The target is a DUF488 family protein from Cryosericum, or possibly one domain of it. Its site is a patch of mostly loops and helices, with exposed tryptophans among charged side chains. The binder is a nanobody, and both chains are numbered sequentially. Every structure and outcome here comes from prediction, with no binding measured.

Target sequence: MPKPIQAKRVYEEYSPDDGTRVLVERLWPRGFTRERLHADSWLREIAPTAELRTWYAHDVAKWPEFVTRYTAQFDTQPDLVESLLQIARHGPLTLLYAAKDTEHNSALVLLNYLKGQLKAR

Starting nanobody: EVQLVESGGGLVQPGGSLRLSCAASGFTVSDYYMAWFRQAPGKEREFVAESDPKGDPLYGASVVGRFTMSRDDSKNTVYLQMNSLRAEDTAVYYCAAKKSSRPGNNYDYWGQGTLVTVSS

The predicted pose of the binder on its target:
Amino acid sequence: MPKPIQAKRVYEEYSPDDGTRVLVERLWPRGFTRERLHADSWLREIAPTAELRTWYAHDVAKWPEFVTRYTAQFDTQPDLVESLLQIARHGPLTLLYAAKDTEHNSALVLLNYLKGQLKAR
Amino acid sequence: EVQLVESGGGLVQPGGSLRLSCAASGFTVSDYYMAWFRQAPGKEREFVAESDPKGDPLYGASVVGRFTMSRDDSKNTVYLQMNSLRAEDTAVYYCAAKKSSRPGNNYDYWGQGTLVTVSS
């Protein structure tokens, strides 16, 4: 059975059931100390590139293309993706994000991508 | 004048170990956030590790469990112990420093880098 993977906003309550907590934002969340955030590690580079973020500019009309371009980014980062998959194979994984939009955020794109990769194995 | 000088890079086989040093001058390392970054050709510079002024480390997910950051305040030097090296660890490794408490970008000082090559 695959191990649980989830995404949580950094403002949601910490749970011991979160397993390994990895921050997947380009920038450290404002107002968070390392202790308050409880991240076990930071995979900054898996977040959308500065170019992709600037192009998207929070324009929801661009969301389907953003998903396509962000997913294509993962093809250029197989080592980073594998780092997350190895964590997920050995226990629960929680992707931490700060974005306000809970429907159109990059952490959910990454989460769905990782779930697909784990099923294919 | 602030200076960061990395050393200890070289050629190593997969599974091997290497220790990088970053000697700082012009400031006290325990007053700063000290960090390691790496960059392979054609790739974005990658966050590897950062210690806060207390010496508490934060690691990139790709290296956690294999790399250990430490420092020696009497020598004003930070270290990166790299174990279980893989081909994908091949990169130029950079030391960086900043006063800001926010981890991540906006480092004030950078070294020139030291090359690590992991190949059989």

The nanobody meets the site with its framework and its CDR2 and CDR3 loops. Its Glu44 and Glu50 form salt bridges with target Arg26 and Arg34, while Phe47 and Leu58 rest against target Trp42. All substitutions are in the nanobody, and the starting design is the first running best.

What do Arg102 to Tyr and Gly104 to Ile do in CDR3? Arg102 lies against target Trp28, near the like-charged Arg30, and Gly104 grazes target Trp42 and Arg44.

Result: Predicted binding is weaker, and both are dropped. The model finds no reliable placement, so contacts cannot explain the loss.

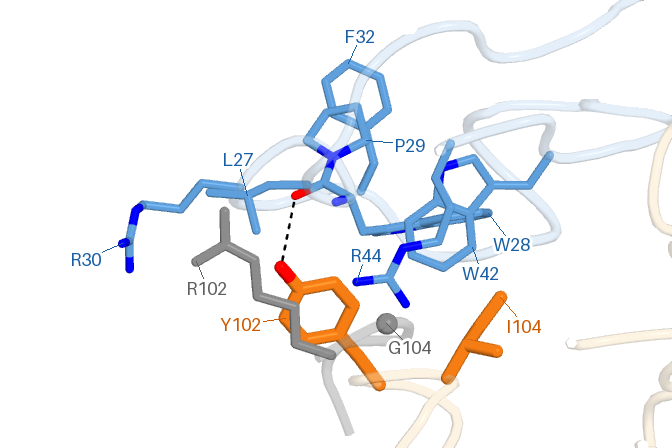
Arg102 to Tyr and Gly104 to Ile near target Trp28, Arg30, Trp42 and Arg44, with old side chains gray, new ones orange and target residues blue. Throughout, dashed lines are the polar contacts of just the one model drawn; the discussion ignores those that don't recur across predictions.

How does CDR2 respond to Asp52 to Trp and Pro57 to Trp? Both original residues only brush target Arg34.

Result: A large predicted loss rules out the pair, and the pose is uncertain. Two bulky rings may not fit beside Arg34.

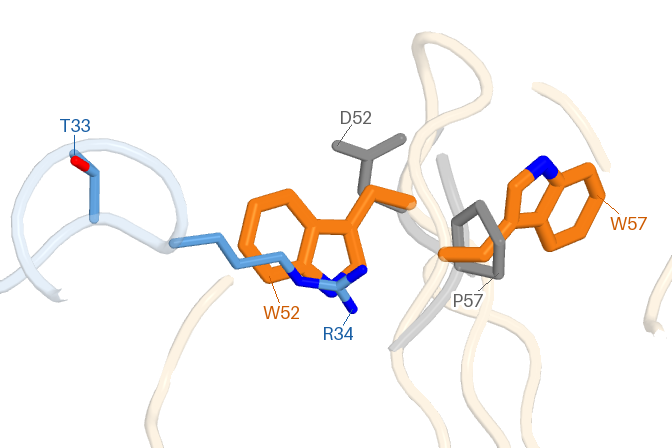
Asp52 to Trp and Pro57 to Trp, overlaid on the earlier pose beside target Thr33 and Arg34.

What about Arg102 to Lys with Pro103 to Phe? These CDR3 neighbours both lean on target Trp28.

Result: The candidate ranks lower and is set aside, without a dependable pose. Lysine keeps the charge, but losing arginine's flat tip or proline's rigidity could disturb the packing.

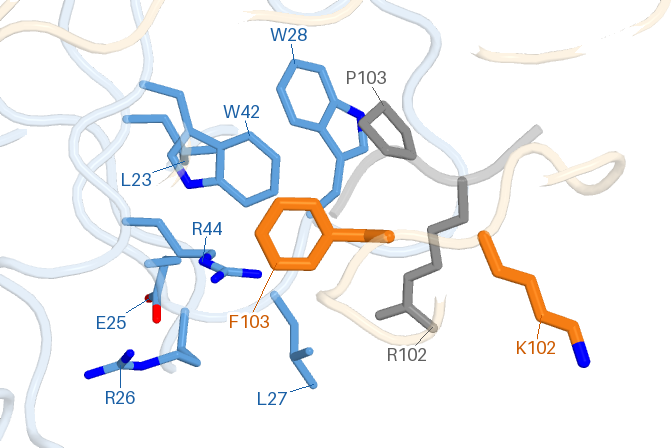
Arg102 to Lys and Pro103 to Phe, overlaid on the earlier pose near target Trp28, Trp42 and Arg44.

What follows from Asp56 to Ser and Leu58 to Ile in CDR2? The backbone of Asp56 hydrogen-bonds to target Arg34, and Leu58 nestles against target Trp28, Ser41 and Trp42.

Result: Predicted binding is essentially unchanged, so the running best stays. Ser56 loses the hydrogen bond, while Ile58 keeps leucine's partners and adds Arg34. Nanobody Asp52 also settles against Arg34, and nanobody Lys43 pairs with target Asp79. These shifts may cancel out.

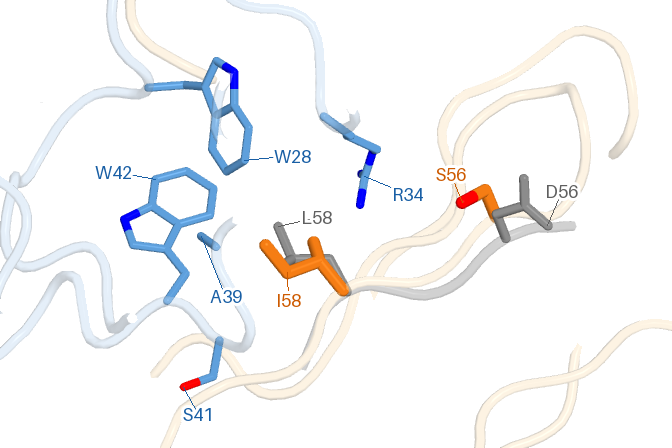
Asp56 to Ser and Leu58 to Ile with target Trp28, Arg34, Ser41 and Trp42.

Where do Tyr33 to Asp, Tyr59 to Leu and Arg102 to Gln lead? Tyr33 in CDR1 skims target Arg34, Tyr59 in CDR2 hydrogen-bonds backbone to backbone with target Trp42, and Arg102 rests on target Trp28.

Result: Predicted binding is much weaker, and none is kept. With three loops altered and no trustworthy pose, the cause stays open.

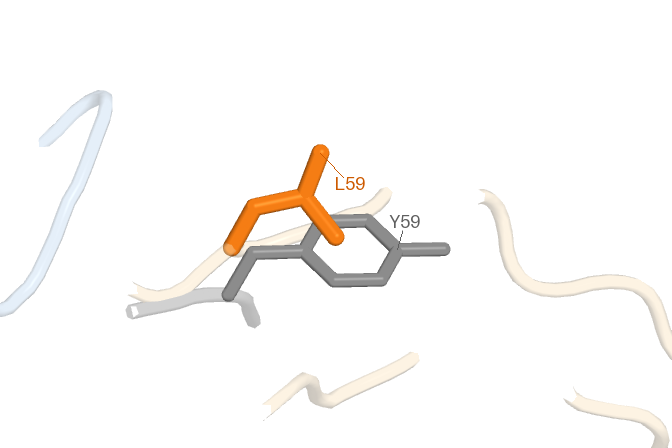
Tyr59 to Leu, with no target residue close enough to draw.

What does reversing a charge with Asp56 to Lys do? This CDR2 residue holds target Arg34 through its backbone.

Result: Predicted binding is stronger, and this becomes the running best. The backbone bond survives, while nanobody Val64 loses contact with target Ser41. No new contact explains the gain, though the nanobody's several acidic interface residues may make a positive charge welcome.

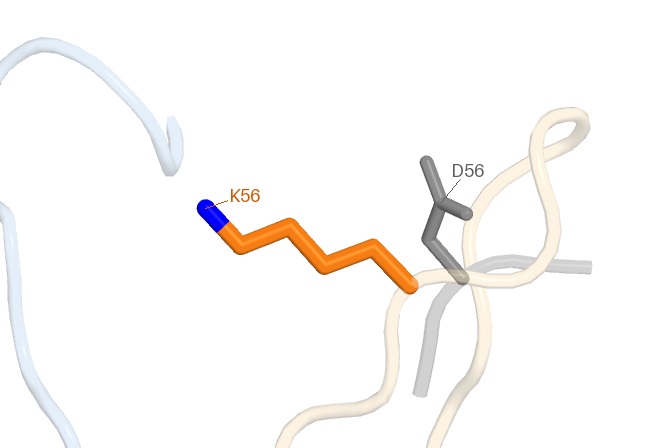
Asp56 to Lys, with no target residue in drawing range.

How do Tyr59 to Phe and Gly104 to Tyr fare? Tyr59 pairs with the backbone of target Trp42, and Gly104 lightly touches target Trp42 and Arg44.

Result: The pair is expected to hurt and is discarded. Phe59 preserves the backbone bond and Tyr104 reaches target Trp28. The added ring may distort CDR3 despite making a contact.

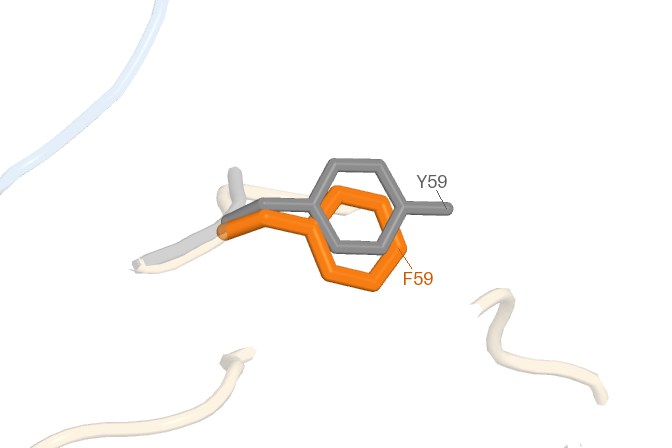
Tyr59 to Phe, with no target residue near enough to show.

What if Tyr59 to Phe comes with Arg102 to Gln and Gly104 to Ser? Tyr59 and Gly104 sit as before, and Arg102 now both lies on target Trp28 and hydrogen-bonds to its backbone.

Result: The candidate ranks about level and is not adopted. Phe59 keeps its bond, Gln102 only grazes target Arg30 and Gly31, and Ser104 makes no lasting contact. Phenylalanine thus seems tolerable at 59, casting suspicion on Tyr104 in the previous candidate.

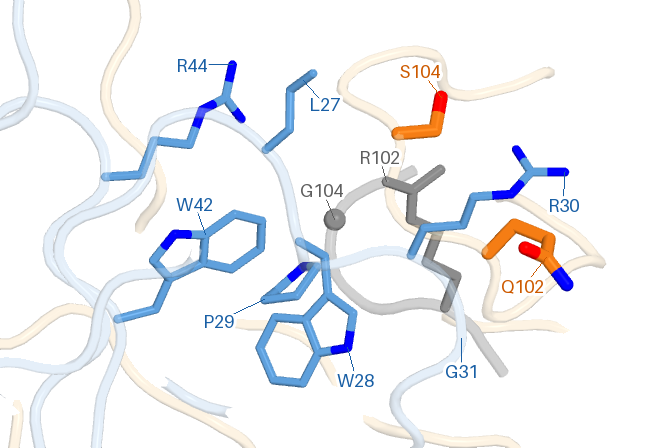
Arg102 to Gln and Gly104 to Ser near target Trp28, Arg30, Gly31 and Arg44.

What comes of Tyr33 to His in CDR1 and Pro57 to Ala in CDR2? Each original residue makes only glancing contact with target Arg34.

Result: A predicted gain puts both into the running best. Their own contacts stay faint, but nanobody Glu44 now packs against target Glu45, and Val64 returns to target Ser41. Smaller residues may let the nanobody seat better, though neither can be credited alone.

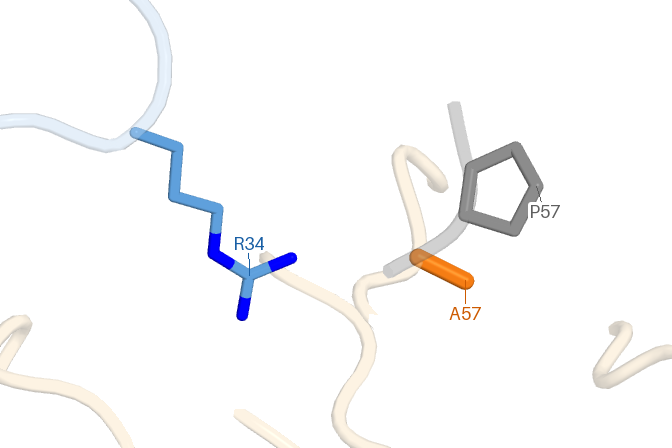
Pro57 to Ala beside target Arg34.

What is the effect of Tyr59 to Glu with Gly104 to Ala? Tyr59 bonds to the backbone of target Trp42, and the backbone of Gly104 now hydrogen-bonds to target Arg44.

Result: The candidate ranks far lower, has no settled pose and is dropped. Glutamate could make the same backbone bond, so the ring at 59, or glycine's flexibility at 104, may be what is missed.

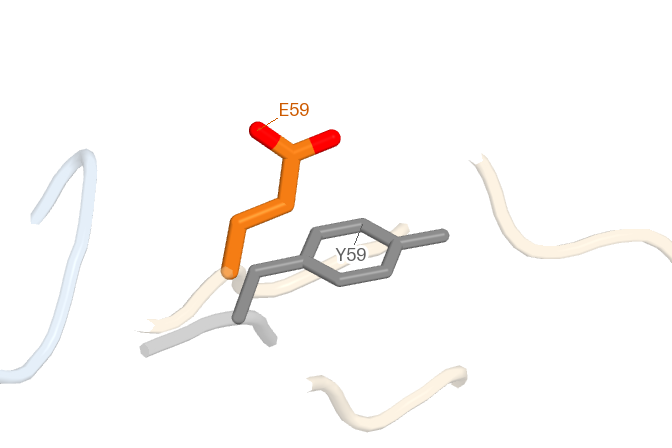
Tyr59 to Glu, with no target residue close enough to appear.

And Tyr59 to Gly with Gly104 to Asn? These replace the same backbone partners of target Trp42 and Arg44.

Result: Again there is a large predicted loss with no reliable placement, and neither is kept. Glycine at 59 could loosen the stretch that pairs with Trp42, though Asn104 may contribute.

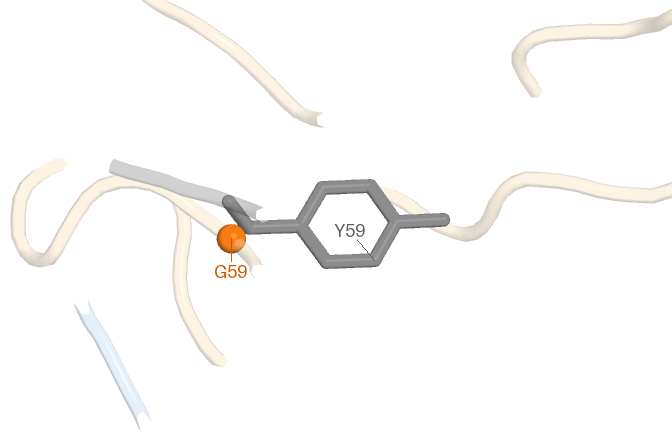
Tyr59 to Gly, with no target residue within drawing distance.

What happens with Leu58 to Met and Tyr59 to Glu? Leu58 fits against target Trp28, Ser41 and Trp42, next to Tyr59's backbone bond with Trp42.

Result: The pair is expected to hurt badly and is rejected. The pose is unresolved, but Glu59 now accompanies a steep loss even with Gly104 intact.

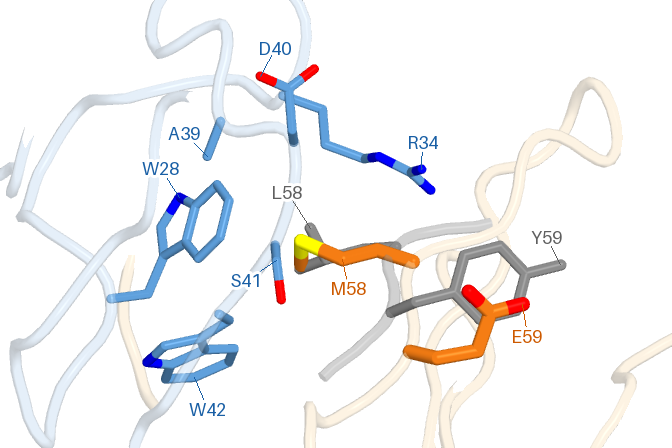
Leu58 to Met and Tyr59 to Glu near target Trp28, Ser41 and Trp42.

How do Asp31 to Gly, Leu58 to Met and Asn105 to Glu combine? Asp31 in CDR1 and Asn105 in CDR3 have no stable target contact, whereas Leu58 lies against both target tryptophans and Ser41.

Result: Predicted binding is far weaker, and the running best stands. Gly31 stays clear, Glu105 brushes target Leu27, and Met58 keeps leucine's partners while adding target Ala39. The contacts do not explain the loss, though flexible methionine may fit less snugly than a branched side chain.

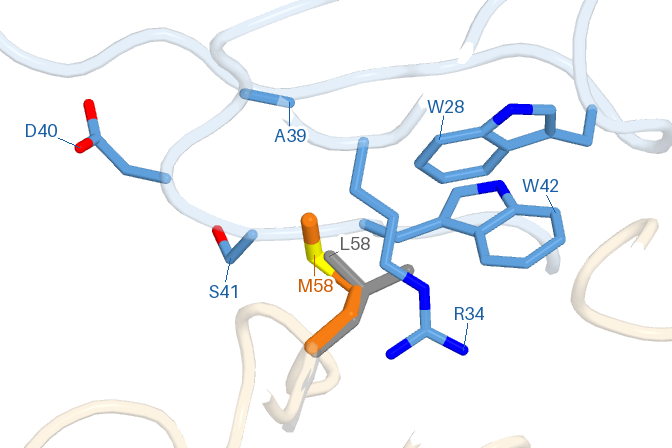
Leu58 to Met with target Trp28, Ala39, Ser41 and Trp42.

What does Pro103 to Phe do alone? This CDR3 proline now touches both target Trp28 and Trp42.

Result: It brings a large predicted loss and is discarded. Phe103 keeps Trp28 but trades Trp42 for target Arg34. Nanobody Arg102 loses its hydrogen bond to Trp28, and nanobody Glu44 leaves target Glu45. Proline's compact, rigid ring probably positions the loop.

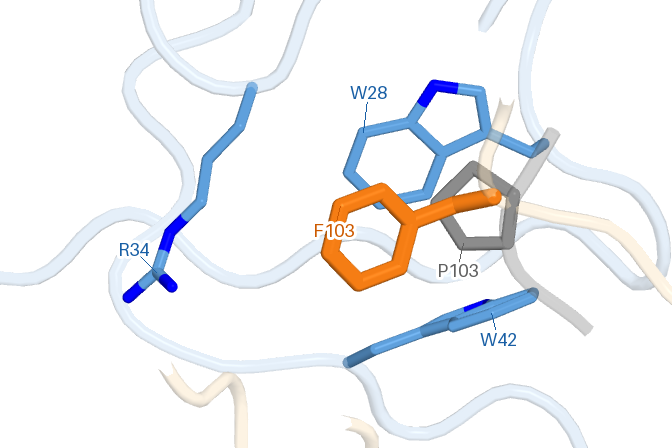
Pro103 to Phe with target Trp28, Arg34 and Trp42.

What if Val29 to Ile joins Leu58 to Met and Tyr59 to Glu? Val29 in CDR1 has no regular target contact, and the other two both engage target Trp42.

Result: This candidate ranks far lower, cannot be placed reliably and is dropped. Ile29 does not rescue the CDR2 pair.

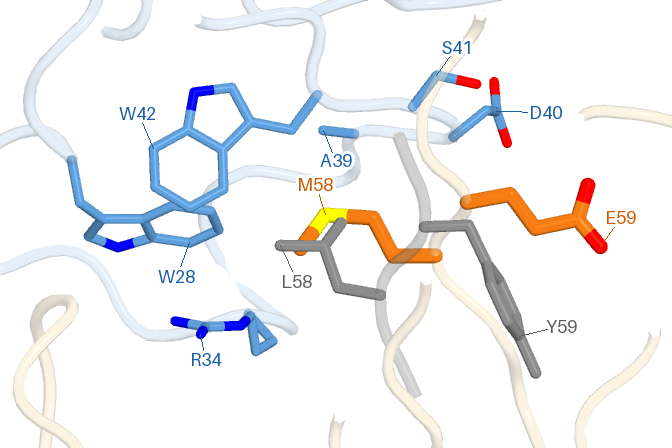
Leu58 to Met and Tyr59 to Glu beside target Trp28, Arg34 and Trp42.

What do Asp31 to Gly, Ser101 to Asp and Asn105 to Glu bring? None of these CDR1 and CDR3 residues touches the target consistently.

Result: The trio is expected to help and joins the running best. The new residues make no steady contact either, and nanobody Phe47 loses its packing on target Arg44. Acidic CDR3 residues might suit the arginine-rich site from a distance. Gly31 and Glu105 also appeared in an earlier loss, which now points toward Met58.

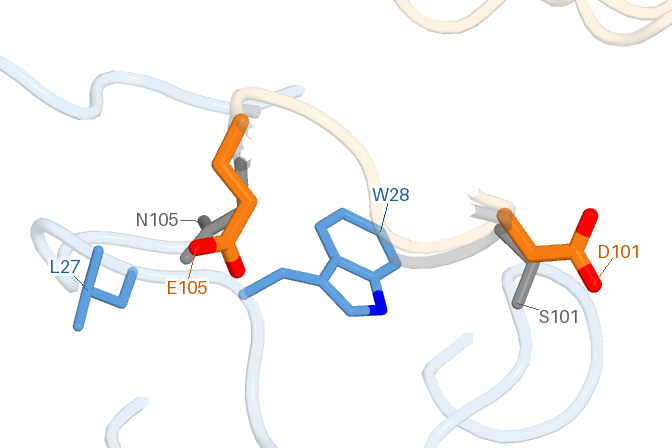
Ser101 to Asp and Asn105 to Glu near target Leu27 and Trp28.

What about Ser51 to Tyr with Gly104 to Trp? Ser51 in CDR2 just reaches target Arg34, and the backbone of Gly104 bonds to target Arg44.

Result: Predicted binding is much weaker, with no credible pose, and neither is kept. Large rings may crowd either position.

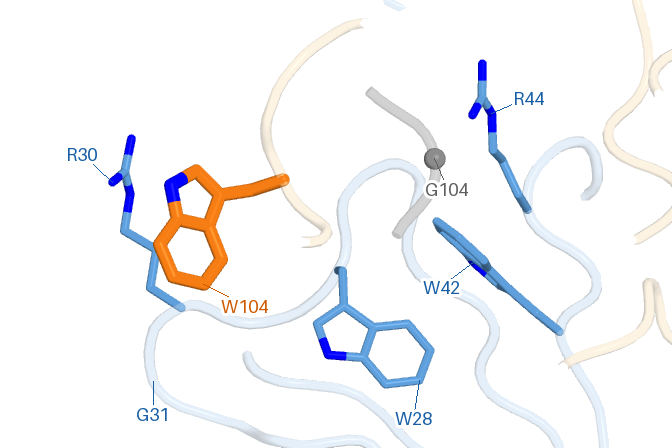
Gly104 to Trp, overlaid on the earlier pose near target Trp28, Trp42 and Arg44.

The overall best carries Asp31 to Gly, Tyr33 to His, Asp56 to Lys, Pro57 to Ala, Ser101 to Asp and Asn105 to Glu. Its predicted binding is far stronger than the starting design's, with moderate confidence in the interface. In this model, Lys56 also forms a salt bridge with target Glu35.

Final nanobody: EVQLVESGGGLVQPGGSLRLSCAASGFTVSGYHMAWFRQAPGKEREFVAESDPKGKALYGASVVGRFTMSRDDSKNTVYLQMNSLRAEDTAVYYCAAKKSDRPGENYDYWGQGTLVTVSS

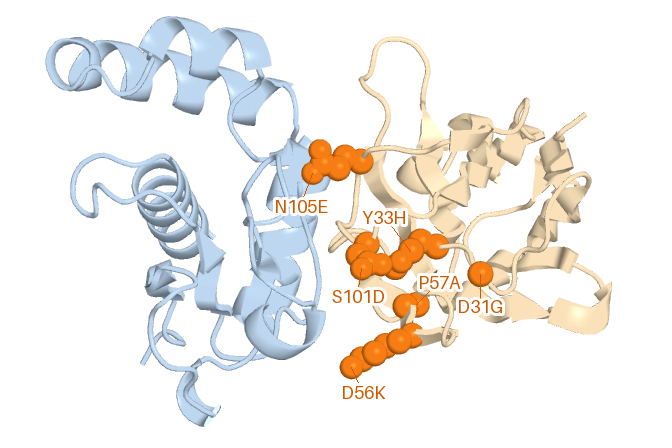
The final complex, with the target pale blue, the nanobody pale orange and substituted side chains as orange spheres.

What, then, does this target want? The predictions favor compact nonpolar side chains against its Trp28 and Trp42: leucine or perhaps isoleucine at nanobody position 58, and proline at 103. They favor an aromatic residue at 59, where the backbone joins that of Ala61 in pairing with target Trp42, and lysine at 56, within reach of target Glu35. Nanobody Glu44, Phe47 and Glu50 anchor the modelled interface but are never varied, while Arg102 contacts target Trp28 yet appears replaceable by glutamine.

At the margins, the predictions favor His33 with Ala57, and Gly31 with acidic residues at 101 and 105, each as a group. They disfavor phenylalanine at 103 and, on evidence from combined substitutions only, methionine at 58, non-aromatic residues at 59, and bulky side chains at 104 or at the CDR2 positions bordering target Arg34.